# Minibinder mutants against a DUF4325 domain-containing protein

The target is a DUF4325 domain-containing protein from Bacillaceae.

Target sequence: MERVFVKDIINSKIAVSPEKGELLYRYLENAIHKRKKTTLSFLDVNDTTTAFLNKAIGNLYNHFSSDVLNQTLTIADMDNLDKYLLSKVITRAKLDIKTNENLTKNIDEVFENE

Starting binder sequence: SAQRAAEDDYAIVYIVNNFLRQIRNLRREGGPGAAQQIADVKEEMRLKIQKHAQRSSNTALVKRLWDTFNAA

Structure prediction before any mutation:
């Protein structure tokens, strides 16, 4: 288990921009590929937004299963508002993936008899 | 501290400007869901301003933040 800090990864206490979100996403993607259990700390981050959280964390759900993410990534040191915002980001990301999977299955079933 | 307060003021101004840019872009693109996406950004902006207002003694900035929100 390794503890890493958002402010160090993005070199900023302001976790707002999608560009900074991409920096965090790339770090996490690499750690998860290596199966490196990571605690990501928001300590001393002055503020964040769903634009950042979508790019950095929500986007992980496009590339990794929820099971892999639950086993490898833990989020720490967020205030209550930011926890609420992150929970909405994650819930929306999971719903978008589930909807796309259902559409793909239905299309395949229609053409399967041809 | 005064430095901490100045950092918090800078951060909320940066965030509100980012929200305004998001709203402007959504209005330009239009498309299905744009109205709901704009409402979501406005609600996030409201929550961030509310949190800052509860902790800030900079009443001039807080008034400006709410004026900006109400005009958005």
């Amino acid at each position: 288990m390794e503890r890493v800090f958002v402010k160090d990864i993005i070199n900023s206490k302001i976790a707002v921009s999608p560009e900074k979100g991409e920096l965090l996403y790339r770090y996490l993607e690499n750690a998860i590929h290596k199966r490196k259990k990571t605690t990501l700390s928001f300590l001393d981050v002055n503020d964040t937004t769903t634009a950042f959280l979508n790019k950095a964390i929500g986007n992980l759900y496009n590339h990794f299963s929820s099971d892999v993410l639950n086993q490898t990534l833990t989020i720490a040191d967020m205030d209550n508002l930011d926890k609420y915002l992150l929970s909405k980001v994650i819930t929306r990301a999971k719903l978008d993936i589930k909807t796309n999977e259902n559409l793909t299955k239905n299309i395949d079933e229609v053409f399967e008899n041809e | 501290s005064a430095q901490r307060a100045a950092e918090d003021d800078y951060a909320i101004v940066y965030i509100v400007n980012n929200f305004l840019r998001q709203i402007r872009n959504l209005r330009r693109e239009g498309g299905p869901g744009a109205a709901q996406q704009i409402a979501d950004v406005k609600e996030e902006m409201r929550l961030k301003i509310q949190k800052h207002a509860q902790r800030s003694s900079n009443t001039a900035l807080v008034k400006r933040l709410w004026d900006t929100f109400n005009a958005a």

All structures and binding effects described here come from computation, not from experiment.

## Phenylalanine in place of Asn18

The first mutant puts phenylalanine in place of Asn18, a residue on the binder's first helix that rests against target Val16. Predicted affinity increases greatly, and the mutation is carried forward. The ring keeps the Val16 contact and also reaches target Pro18, Thr49 and Ala51, probably burying nonpolar surface that the small, polar asparagine leaves uncovered.

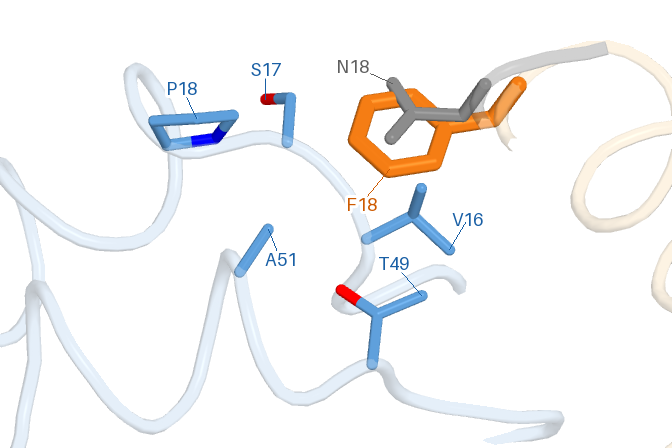
Phenylalanine (orange) in place of binder Asn18 (gray), with target Val16, Ser17, Pro18, Thr49 and Ala51 in blue. These views use one predicted model apiece and draw its polar contacts as dashes; a bond that most other predictions lack is treated as absent in the text.

## Isoleucine in place of Phe18

Isoleucine in place of binder Phe18 exchanges the ring spanning those four target residues for a branched aliphatic group. This mutant ranks far lower than the best design so far, so phenylalanine stays. Isoleucine touches only target Val16, which suggests that the position needs reach as well as hydrophobicity.

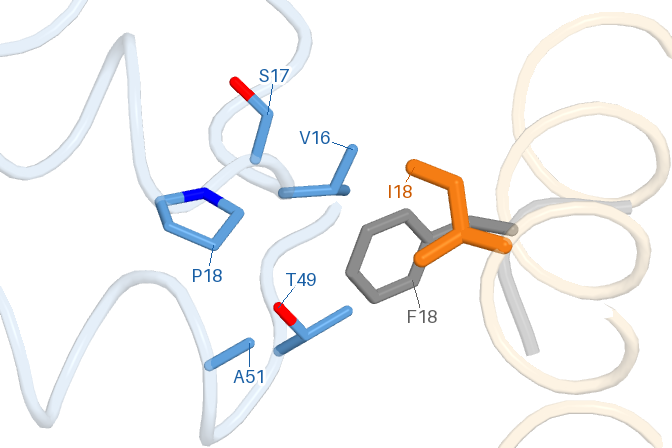
Isoleucine in place of binder Phe18, with target Val16, Pro18, Thr49 and Ala51.

## Glutamate in place of Tyr10

Tyr10, on the binder's first helix, lies against target Ile14. With glutamate in its place, predicted binding is weaker, and tyrosine is retained. Glutamate makes no lasting contact, and binder Ile15 loses touch with target Thr49. A charged side chain is presumably a poor cover for the nonpolar Ile14.

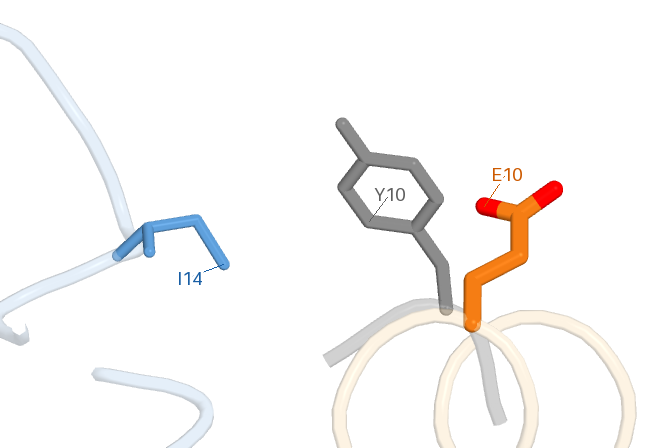
Glutamate in place of binder Tyr10, with target Ile14.

## Leucine in place of Glu44

On the binder's second helix, Glu44 hydrogen-bonds to both the backbone and side chain of target Thr50 and sits against target Leu85. Leucine in its place sharply decreases predicted affinity and is not kept. The mutant cannot be placed reliably on the target. Leucine's side chain forms no hydrogen bonds, so the loss of an anchor at Thr50 is a likely cause.

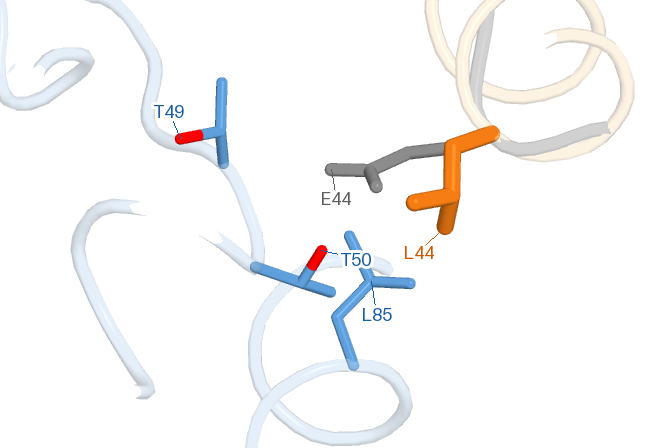
Leucine in place of binder Glu44, overlaid on the earlier design's pose, with target Thr49, Thr50 and Leu85.

## Arginine in place of Glu44

Arginine in place of binder Glu44 offers target Thr50 a longer polar partner of opposite charge. Predicted binding is much weaker, and glutamate remains. Again the binding geometry is uncertain. Arginine donates hydrogen bonds where glutamate accepts them, so this site appears to need an acceptor, with polarity alone being insufficient.

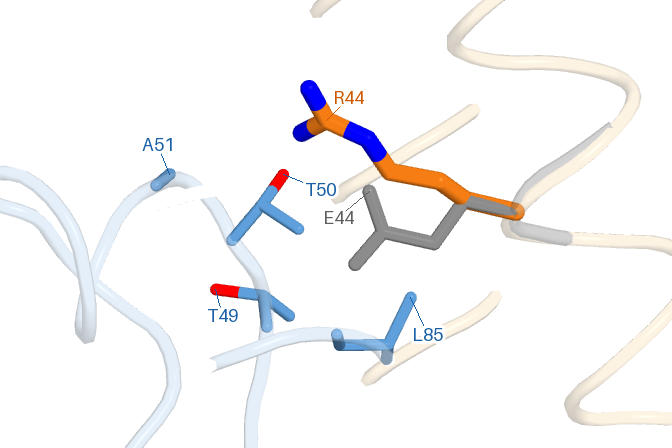
Arginine in place of binder Glu44, overlaid on the earlier design's pose, with target Thr49, Thr50, Ala51 and Leu85.

## Phenylalanine in place of Tyr14

Phenylalanine in place of binder Tyr14 removes the hydroxyl from a first-helix ring that covers target Ile14 and Val16. Predicted affinity is essentially unchanged, and the design keeps tyrosine. Both contacts persist, suggesting that the hydroxyl adds little on this nonpolar patch.

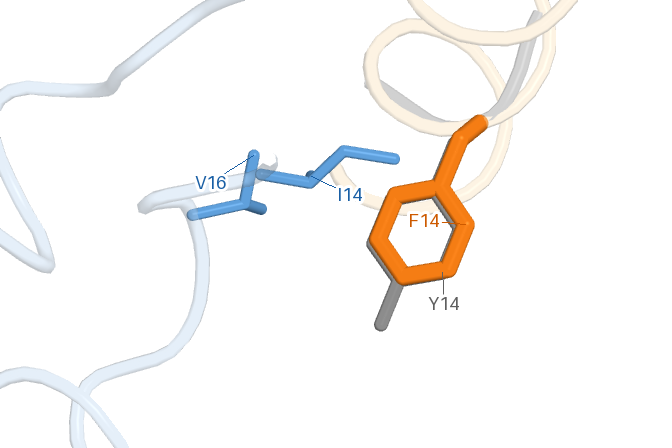
Phenylalanine in place of binder Tyr14, with target Ile14 and Val16.

## Methionine in place of Lys48

Lys48, on the binder's second helix, forms salt bridges with target Asp47 and Asp82, hydrogen-bonds to the backbone of target Thr48 and touches target Leu81. The mutant with methionine in its place ranks lower and is set aside.

Methionine still lies against Asp47 and Leu81 but makes none of the polar interactions, and binder Ile15 and Phe18 both lose contact with target Thr49. A new salt bridge from binder Lys51 to Asp47 apparently does not compensate. The charged tip of Lys48 seems to matter between the two aspartates.

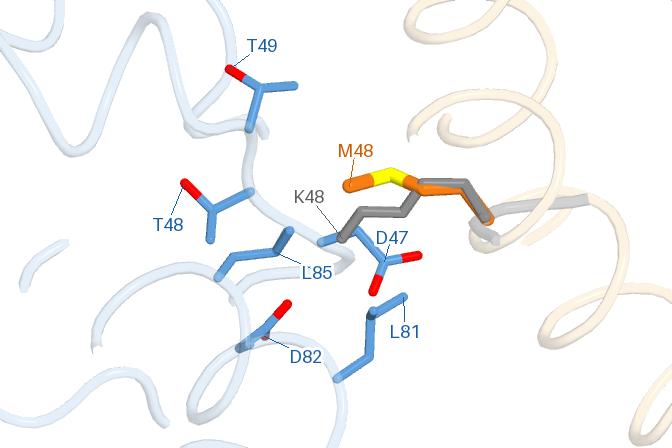
Methionine in place of binder Lys48, with target Asp47, Thr48, Leu81 and Asp82.

## Asparagine in place of Glu7

Glu7, early in the binder's first helix, forms a salt bridge with target Lys13. Asparagine in its place leaves predicted binding about the same and is not adopted. The salt bridge disappears, and asparagine only grazes target Asn46. The ion pair may be worth little, as is common where water competes for the charges.

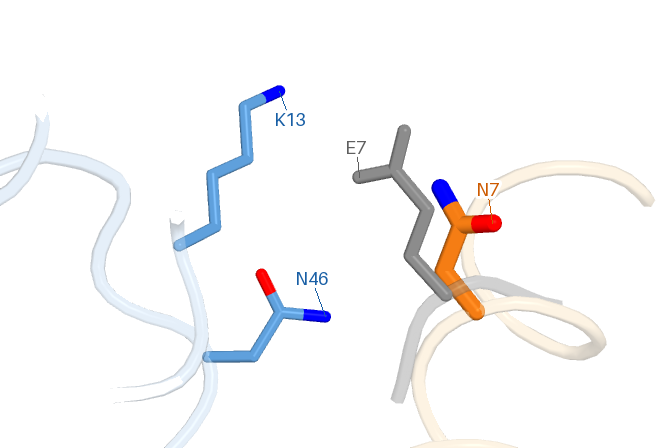
Asparagine in place of binder Glu7, with target Lys13 and Asn46.

## Tyrosine in place of Glu44 and valine in place of Leu47

This mutant combines tyrosine in place of binder Glu44, the partner of target Thr50, with valine in place of binder Leu47, which contacts target Leu81 from the same helix. Predicted affinity decreases greatly, and neither mutation is kept. No dependable arrangement of the complex emerges. Losing the glutamate could be enough, given the other mutants at position 44, but valine's share cannot be separated.

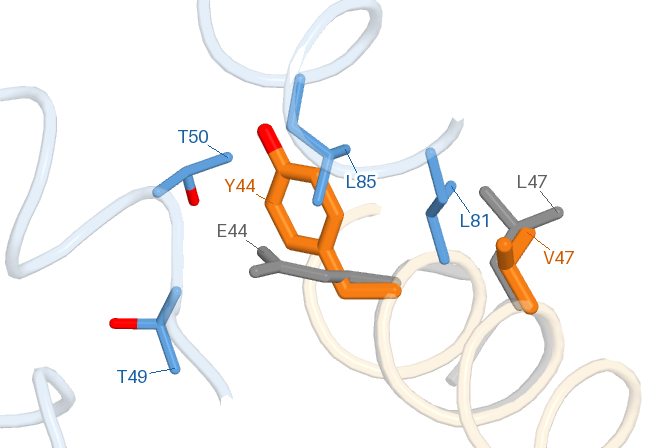
Tyrosine and valine in place of binder Glu44 and Leu47, overlaid on the earlier design's pose, with target Thr49, Thr50, Leu81 and Leu85.

## Asparagine in place of Lys51

Lys51, on the binder's second helix, pairs with target Asp79 and leans on target Leu81. With asparagine in its place, the mutant ranks about level with the best design so far, which stays as it is. Asparagine keeps the Leu81 contact but loses the salt bridge, while binder Arg4 gains one with target Asp44. Either the lysine's bridge contributes little or the new one offsets its loss.

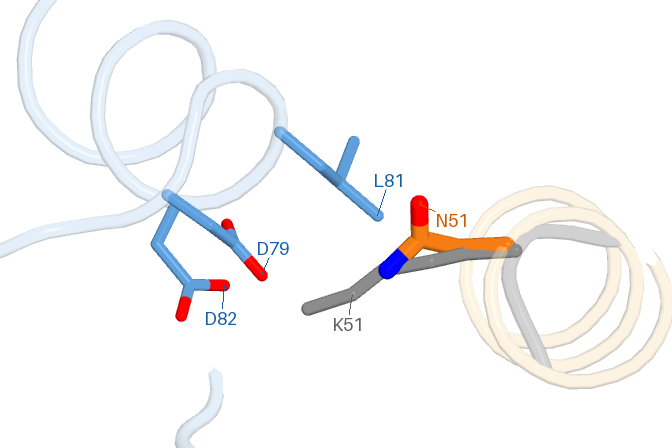
Asparagine in place of binder Lys51, with target Asp79, Leu81 and Asp82.

## Arginine in place of Lys51

Arginine in place of binder Lys51 preserves the positive charge beside target Asp79 and Leu81. Predicted binding is stronger, making this the best design so far. Arginine forms salt bridges with target Asp47, Asp79 and Asp82 while still touching Leu81, and binder Arg55 now also pairs with Asp79. The broad guanidinium group probably suits this acidic cluster because it can engage several carboxylates at once.

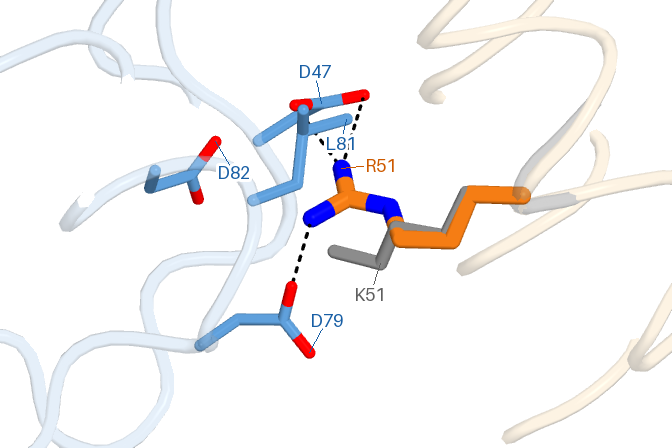
Arginine in place of binder Lys51, with target Asp47, Asp79, Leu81 and Asp82.

## Asparagine in place of Phe19

Phe19, on the binder's first helix, rests on target Thr49. Asparagine in its place ranks far lower and is discarded. It has no stable contact with the target, and binder Lys48 no longer touches target Leu81. Nonpolar bulk here may support the interface directly or help hold the binder's helices in position.

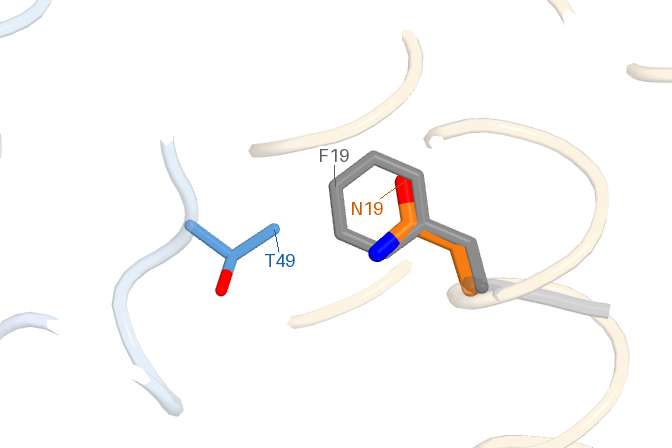
Asparagine in place of binder Phe19, with target Thr49.

## Tyrosine in place of Arg4

Near the start of the binder's first helix, Arg4 only brushes target Asn46 in the best design so far. Tyrosine in its place makes predicted binding much weaker, so arginine stays. Tyrosine finds no consistent partner, but so small a change in contacts does not explain so large a loss.

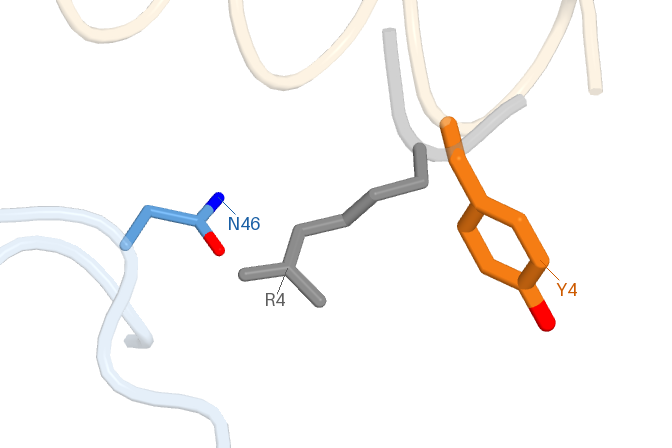
Tyrosine in place of binder Arg4, with target Asn46.

## Isoleucine in place of Leu47

Isoleucine in place of binder Leu47 moves the branch point of a side chain that meets target Leu81. Predicted affinity decreases, and leucine is retained. Isoleucine still reaches Leu81, but binder Lys48 no longer does, and binder Arg51 loses its close packing against target Asp79. Branching nearer the backbone may disturb the fit of these neighbours.

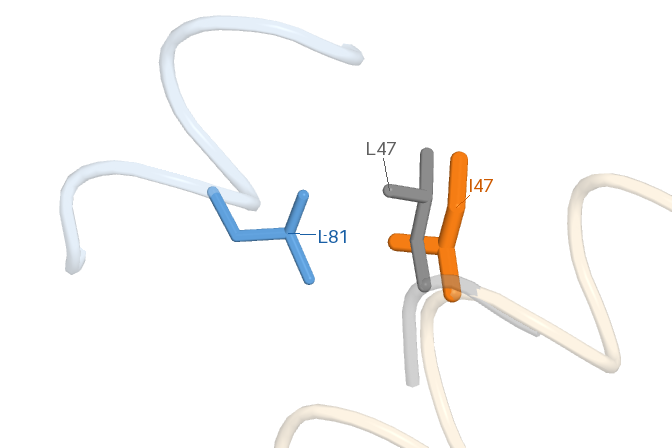
Isoleucine in place of binder Leu47, with target Leu81.

## Threonine in place of Glu44 and leucine in place of Arg51

Here threonine in place of binder Glu44, which hydrogen-bonds to target Thr50, accompanies leucine in place of binder Arg51, which bridges target Asp47, Asp79 and Asp82. The pair ranks far lower and is dropped. The modelled placement is too uncertain to assign contacts. Threonine is probably too short to stand in for glutamate, and leucine cannot form salt bridges, but their separate effects are unknown.

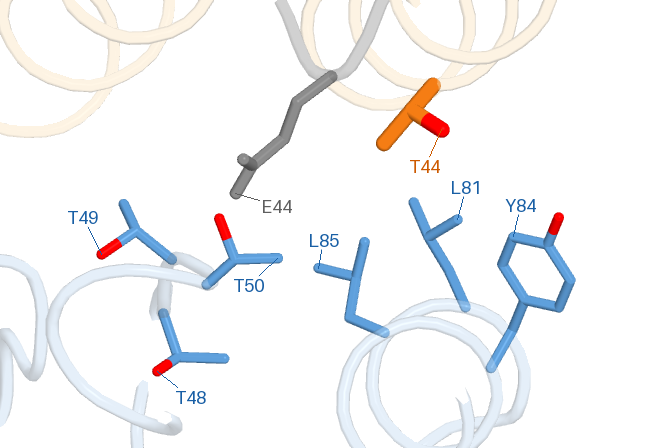
Threonine in place of binder Glu44, with target Thr48, Thr49, Thr50, Leu81, Tyr84 and Leu85.

## Isoleucine in place of Tyr14

Isoleucine in place of binder Tyr14 removes the ring lying over target Ile14 and Val16. Predicted binding holds roughly steady, and tyrosine remains in the design. The new side chain touches only target Ile14, while binder Ala11 gains a contact with that same residue and binder Ile15 gains one with target Thr48. These small adjustments may make up for the missing ring.

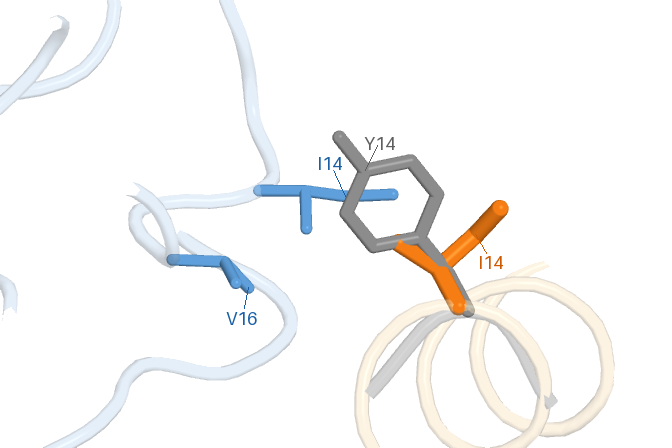
Isoleucine in place of binder Tyr14, with target Ile14 and Val16.

## Threonine in place of Ile15 and leucine in place of Phe19

Two residues of the binder's first helix change together: threonine in place of Ile15, which contacts target Val16, Asp47 and Thr49, and leucine in place of Phe19, which also meets Thr49. Predicted affinity increases, and both mutations are carried forward.

Thr15 gives up the Val16 and Thr49 contacts but hydrogen-bonds to Asp47, and Leu19 only skims Thr49. Elsewhere, binder Arg4 pairs with target Asp44, binder Ala11 meets target Ile14, and binder Lys48 trades its contact with target Leu81 for one with Thr49. A hydroxyl plausibly suits the aspartate better than a hydrocarbon does, while leucine may preserve the nonpolar bulk that asparagine lacks at position 19. Neither mutation is tested alone, so neither can take the credit.

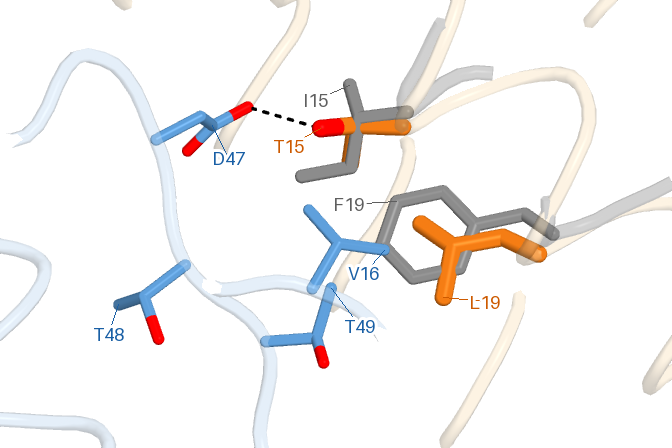
Threonine and leucine in place of binder Ile15 and Phe19, with target Val16, Asp47, Thr48 and Thr49.

## The resulting design and the target's preferences

The best design overall carries Thr15, Phe18, Leu19 and Arg51. It ranks far higher than the starting binder, and its interface is predicted with confidence.

Its sequence is: SAQRAAEDDYAIVYTVNFLLRQIRNLRREGGPGAAQQIADVKEEMRLKIQRHAQRSSNTALVKRLWDTFNAA

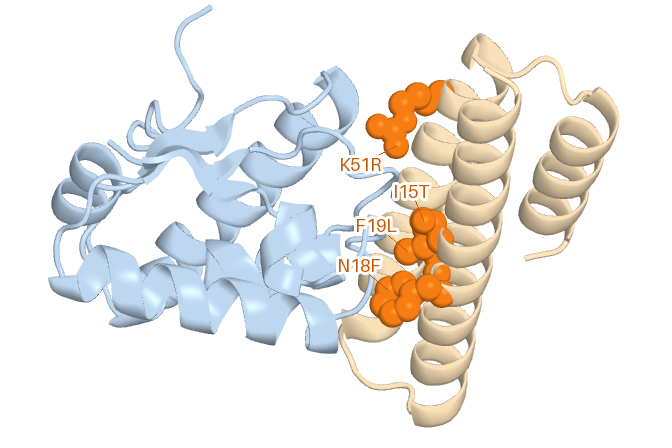
The whole complex, with the target in pale blue, the binder in pale orange and the side chains that differ from the start as orange spheres.

On the binder's first helix, the predictions favor nonpolar cover for the target's surface. Phenylalanine at position 18 spans target Val16, Pro18, Thr49 and Ala51, and far outranks asparagine or isoleucine. Against target Ile14, position 10 prefers tyrosine to glutamate, whereas position 14 accepts tyrosine, phenylalanine or isoleucine. Thr15, hydrogen-bonded to target Asp47, is favored in combination with Leu19.

On the second helix, the predictions favor glutamate at position 44 to accept hydrogen bonds from target Thr50, and every mutant lacking it ranks far lower. They also favor leucine at 47 against target Leu81, with lysine at 48 and arginine at 51 facing the acidic cluster of target Asp47, Asp79 and Asp82.

The binder changes to avoid, by these predictions, are replacing Glu44, neutralizing Lys48, shrinking Phe18, and placing glutamate at 10, asparagine at 19 or isoleucine at 47. Arg4 is also much preferred to tyrosine, for reasons that remain unclear, while the salt bridge made by Glu7 appears dispensable.